Student: The target is the Link domain of human hyaluronan and proteoglycan link protein 4. Its sequence is: GRVFFLKPLRPVPFSGAARACAARGAAVAKVGQLFAAWKLQLLDRCTAGWLADGSARYPIVNPRARCGGRRPGVRSLGFPDATRRLFGVYCYR

The starting design is an 88-residue minibinder: GERREREFMREFARFFRREARLYLREFGETEPLPRALRRFLENFFGDDDRLSRLFSRFHSRAALRRIFNEAFGDDEELFREFIRFLRR

Structure prediction before any mutation:
């Protein structure tokens, strides 16, 4: 399987994440799947997206200005308000 | 090769421990610990039994206990549930 970032026309609340991924034949990515994609496939995106656990995260291989800026890693915004915060989605297919 | 895979598993284990602690800090007071463990594992590994199987194979039982205990405490029954999950 592969993790990919889905940027819908409008960012979604958490309740929309599963539907967005399902429309592409995918599930919302799990935290471990994103970590593996970051480390093994060098997935690097400067954009936070929902994961299945309700966290919002982005993977950084090459730190750069305005992209978490410090060290490589799977960066986390914690568990944002599921109804008020809007993001894209990391999907797994 | 094998060296790269082992280094991945060490990094993954460090990530697992950190994520487990953060999960419990966020949600650990809202449900019984066995349910919190199961929910965390489902959200972390999902249905990808390849990743959980590799994790279980590259670490001795003693190492898995140390990894588990750091986040979930010294609870033998709960540790056995963790092992059962990794090997499902």
């Amino acid at each position: 399987g592969r993790v990919f970032f889905l940027k819908p026309l409008r960012p979604v609340p958490f309740s929309g994440a599963a539907r967005a991924c399902a429309a592409r034949g995918a599930a919302v990515a799990k935290v471990g799947q994103l970590f593996a994609a970051w480390k093994l496939q060098l997935l690097d995106r400067c954009t936070a997206g929902w994961l299945a656990d309700g966290s919002a995260r982005y993977p950084i291989v090459n730190p750069r200005a305005r992209c978490g800026g410090r060290r490589p890693g799977v960066r986390s915004l914690g568990f944002p308000d599921a109804t008020r915060r809007l993001f894209g989605v990391y999907c797994y297919r | 090769g094998e060296r790269r895979e082992r280094e991945f598993m060490r990094e993954f284990a460090r990530f697992f421990r950190r994520e487990a602690r953060l999960y419990l800090r966020e949600f650990g007071e809202t449900e019984p610990l066995p349910r919190a463990l199961r929910r965390f594992l489902e959200n972390f590994f999902g249905d990808d039994d390849r990743l959980s199987r590799l994790f279980s194979r590259f670490h001795s039982r003693a190492a898995l206990r140390r990894i588990f205990n750091e986040a979930f405490g010294d609870d033998e029954e709960l540790f056995r549930e963790f092992i059962r999950f990794l090997r499902r």

What is the site like?

Tutor: The target offers a helical stretch with V31, G32, F35, A36, K39 and L40, strand residues R57, V74 and S76, and loop residues including K30, A52, D53 and F79. The binder meets them mainly with its first two helices. All structures and outcomes here are computational estimates, and none has been measured.

Student: Trial 1 is F12L+E19S+G28S. What happens?

Tutor: Predicted affinity rises, making this the running best. In binder helix 1, L12 keeps the phenylalanine's contact with target F35 but not G32. S19 hydrogen-bonds to target R57, replacing a salt bridge there and a contact with V31. Binder Y23 gains target F79, while loop position 28 stays off the interface. No substitution can be credited alone.

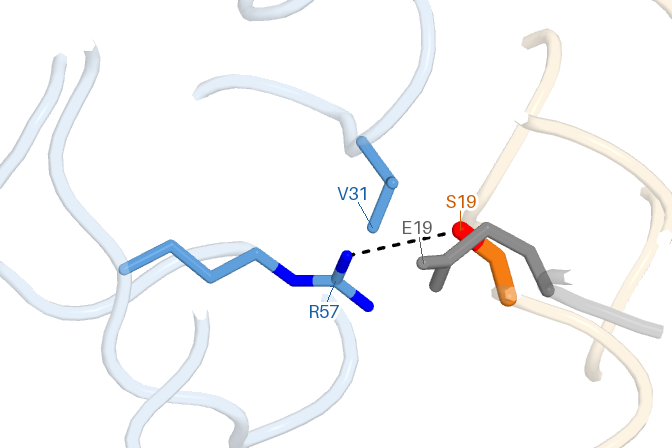
E19S beside target V31 and R57, with the old side chain gray, the new one orange and target residues blue. Each close-up shows one of several predicted models, with close polar atoms joined by dashes; the text goes by what most predictions agree on, which may be fewer bonds.

Student: What about F27W+F44A+D48A in trial 2?

Tutor: It is computed to be strongly unfavorable, and the binder cannot be placed reliably. Previously, binder F27 lay against target F79, loop residue D48 grazed target Y92, and F44 in helix 2 covered target V31 and G32, with a backbone hydrogen bond to G32. Removing the F44 ring may be costly, but the effects cannot be separated.

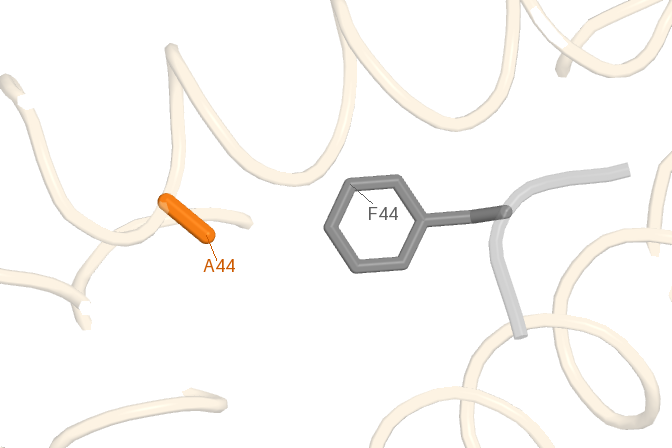
F44A, with the old binder laid onto the new pose.

Student: Trial 3 is F27Q alone.

Tutor: That is a poorer predicted binder. Q27, in helix 1, still meets target F79, but binder E26 loses F79 and binder L51 loses target G32. New contacts, from binder E7 to target K39 and binder L22 to F79, apparently do not compensate. The target's ring probably prefers an aromatic neighbor to a polar amide.

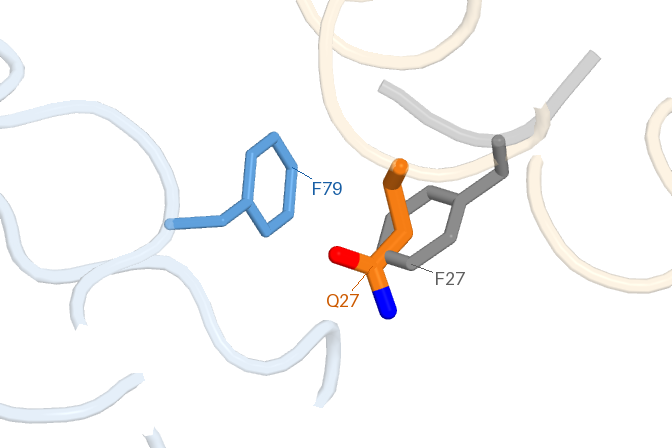
F27Q with target F79.

Student: And trial 4, E7W+E11Y?

Tutor: Predicted affinity falls sharply, with no dependable arrangement of the complex. In helix 1, E7 had no steady partner, whereas E11 formed a salt bridge with target K39. Losing that charge pair is a plausible cause, as is the added aromatic bulk.

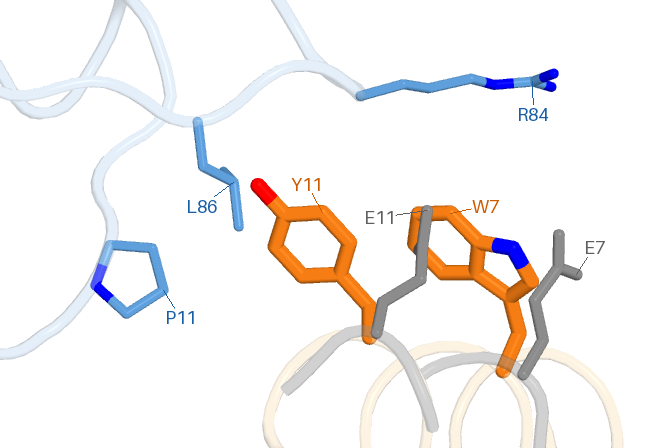
E7W+E11Y with target P11, R84 and L86, the old binder overlaid on the new pose.

Student: How does R17A+L22E+R84A fare in trial 5?

Tutor: It is predicted to stabilize the complex, and all three substitutions carry forward. L22, in helix 1, only brushed target S76 and F79. E22 forms a salt bridge with target R57, hydrogen-bonds to S76 and rests against F79. A carboxylate suits those polar partners, though removing the binder's arginines in helices 1 and 5, both off the interface, may also contribute.

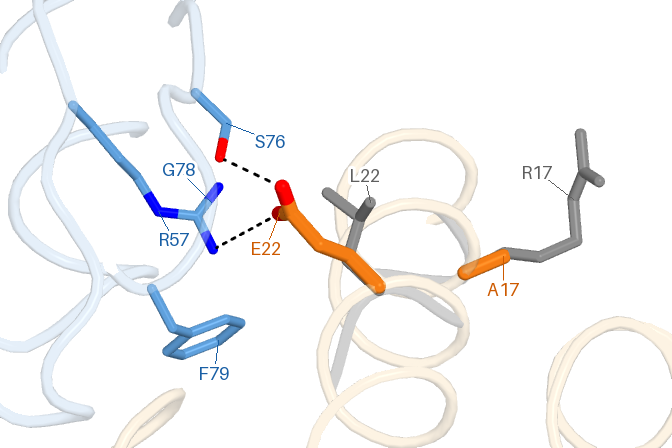
L22E and R17A with target R57, S76, G78 and F79.

Student: Trial 6 brings E11I+F44Y.

Tutor: This is predicted to be very harmful, leaving the binding mode uncertain. Isoleucine cannot reproduce E11's salt bridge with target K39, and tyrosine adds a hydroxyl where F44 fitted against target V31 and G32. Either could be responsible.

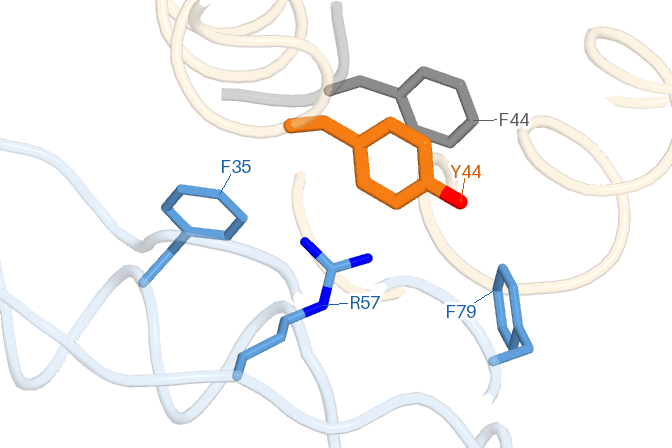
F44Y with target F35, R57 and F79, the old binder overlaid on the new pose.

Student: What comes of trial 7, S19N+F27K+N43G?

Tutor: Predicted affinity falls. N19 hydrogen-bonds to target R57, which S19 only skims in the running best, and K27 still reaches target F79. In helix 2, G43 keeps the backbone hydrogen bond to target V31 but, lacking a side chain, loses A52 and D53. Binder E22 also loses its contacts. Poorer packing at positions 27 and 43 may explain the result.

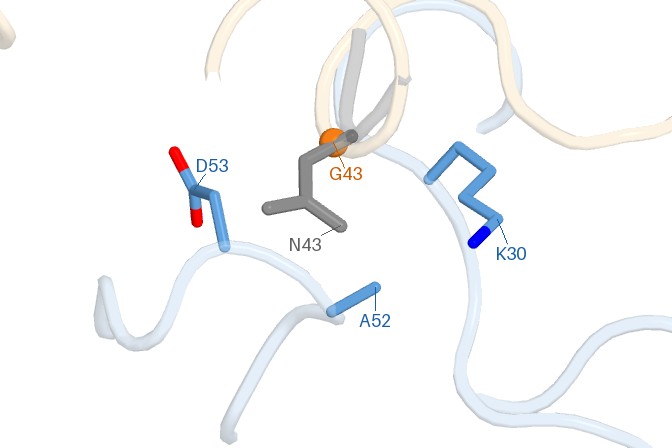
N43G with target K30, A52 and D53.

Student: Trial 8 combines L12W+F15W+F44E.

Tutor: It is predicted to destabilize the complex greatly, and its contacts cannot be trusted. Before, binder L12 touched target F35, and F15, also in helix 1, nestled among target V31, F35 and V74. Tryptophans may crowd this nonpolar patch, while E44 would bring a charge beside V31.

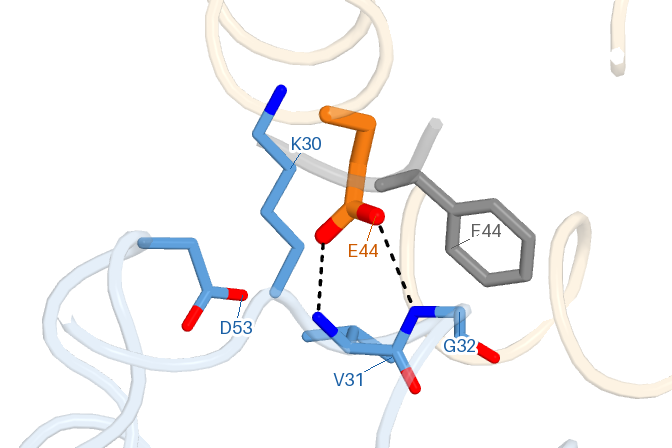
F44E with target K30, V31, G32 and D53.

Student: And F15M+N43Y+F44H in trial 9?

Tutor: That is a far poorer predicted binder, with no reliable placement. Binder F15, N43 and F44 all engaged target V31, through packing or backbone hydrogen bonding. Replacing both phenyl rings while enlarging position 43 probably disrupts that fit.

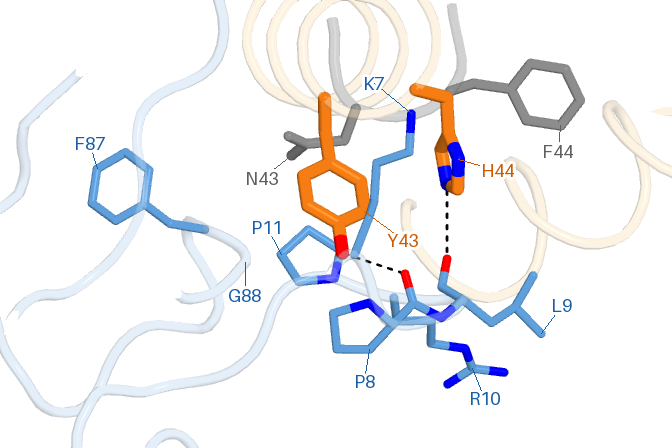
N43Y and F44H with target K7 through P11, F87 and G88, the old binder overlaid on the new pose.

Student: What does N43A+S52K do in trial 10?

Tutor: It is computed to be favorable and becomes the running best. A43 retains the asparagine's backbone hydrogen bond to target V31 and its packing against A52 and D53, so a methyl group seems sufficient. Binder position 52, in helix 3, has no steady contact either way. Binder Y23 gains target D53, while E22 loses its hold on target R57, S76 and F79. These contacts do not clearly explain the gain.

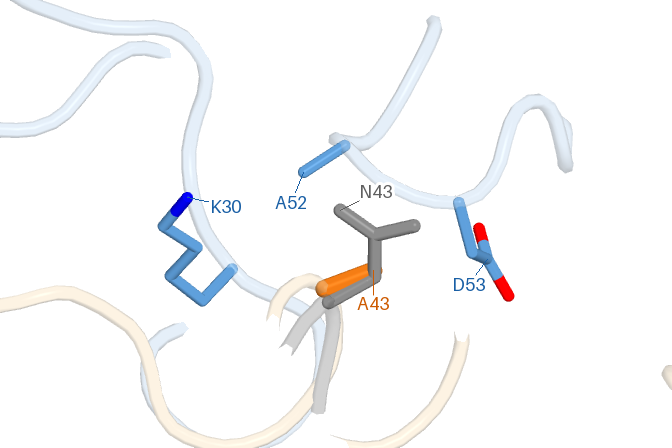
N43A with target K30, A52 and D53.

Student: Trial 11 is E7W+F15Y+E22M.

Tutor: The combination is predicted to be harmful. Y15 keeps the phenylalanine's packing and adds hydrogen bonds to target R57 and the V31 backbone. Binder D48 gains one to target Y92, and M22, like E22, makes only glancing contact. However, W7 now leans on target K39, and binder E11 loses its salt bridge there, which may outweigh the gains.

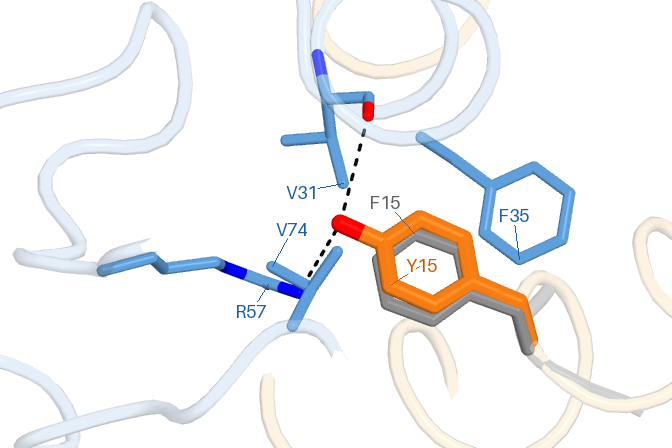
F15Y with target V31, F35, R57 and V74.

Student: How about S19F alone, in trial 12?

Tutor: Predicted affinity falls steeply. The serine's hydrogen bond to target R57 gives way to packing against V31, D53 and R57. Binder E22 recovers its contacts, but binder E11 loses its salt bridge, and F15 and Y23 lose target V74 and D53, respectively. A bulky ring probably suits this charged spot poorly and displaces its neighbors.

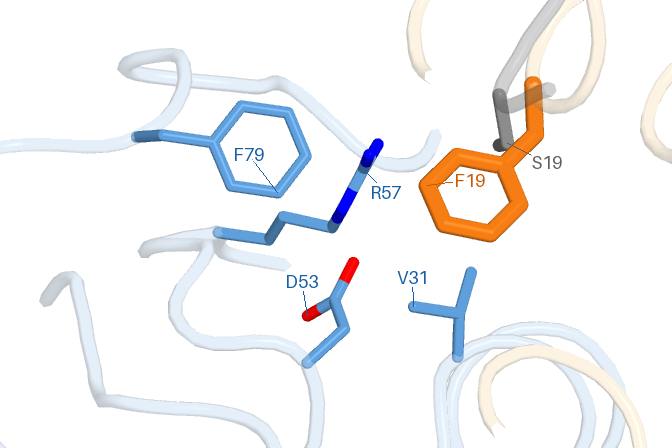
S19F with target V31, D53, R57 and F79.

Student: Trial 13 makes Y23N+E26V+A71F.

Tutor: It is computed to be highly unfavorable, and no convincing pose emerges. In helix 1, Y23 spanned target D53 and F79, and E26 touched F79, while A71 in helix 4 was off the interface. Losing the tyrosine ring may matter, but valine could also weaken the helix, or F71 disturb the binder's fold.

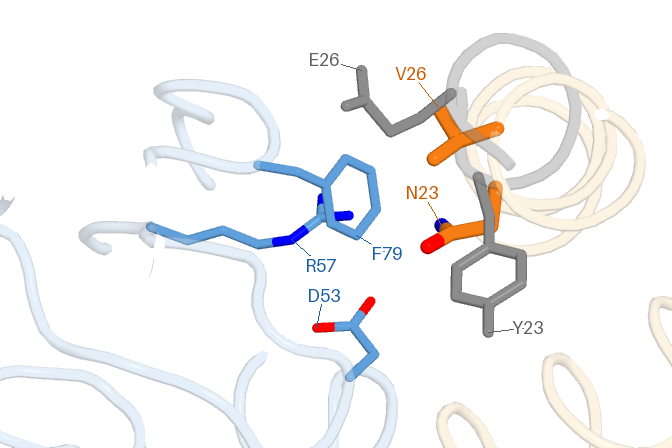
Y23N and E26V with target D53, R57 and F79, the old binder overlaid on the new pose.

Student: And trial 14, E26A?

Tutor: It is predicted to be slightly helpful and is kept. A26 contacts target F79 as the glutamate did, so the charge seems unnecessary. Alanine favors helices, which might account for the small gain.

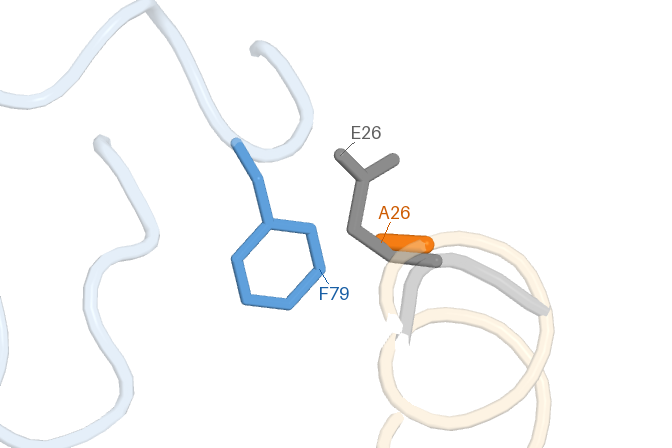
E26A with target F79.

Student: Which design is best overall?

Tutor: The one carrying F12L+R17A+E19S+L22E+E26A+G28S+N43A+S52K+R84A. It is a far better predicted binder than the start, with a confidently modelled interface: GERREREFMRELARFFARSAREYLRAFSETEPLPRALRRFLEAFFGDDDRLKRLFSRFHSRAALRRIFNEAFGDDEELFREFIAFLRR

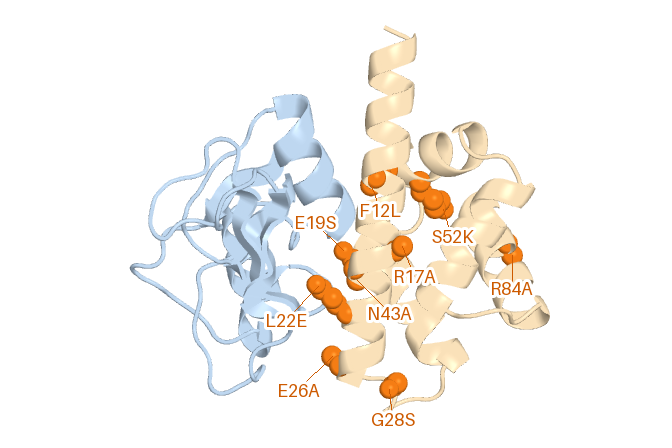
The final complex, with the target pale blue, the binder pale orange and side chains that differ from the start as orange spheres.

Student: So what does this target want from a binder?

Tutor: The predictions favor nonpolar side chains over the target's helical stretch, supplied by binder F8, L12, F15 and F44, with an acidic E11 facing target K39. The backbones of binder A43 and F44 hydrogen-bond to target V31 and G32, and alanine is enough at 43. Around target F79, they favor aromatic binder residues at 23 and 27, with alanine at 26. Opposite target R57, they favor a small polar residue at 19.

The clearest things to avoid are a bulky ring at 19 and a polar replacement for F27, since each was tested alone. Every trial replacing E11, F15, Y23 or F44 also lowers predicted affinity, so these are best retained, although each was changed only alongside other substitutions.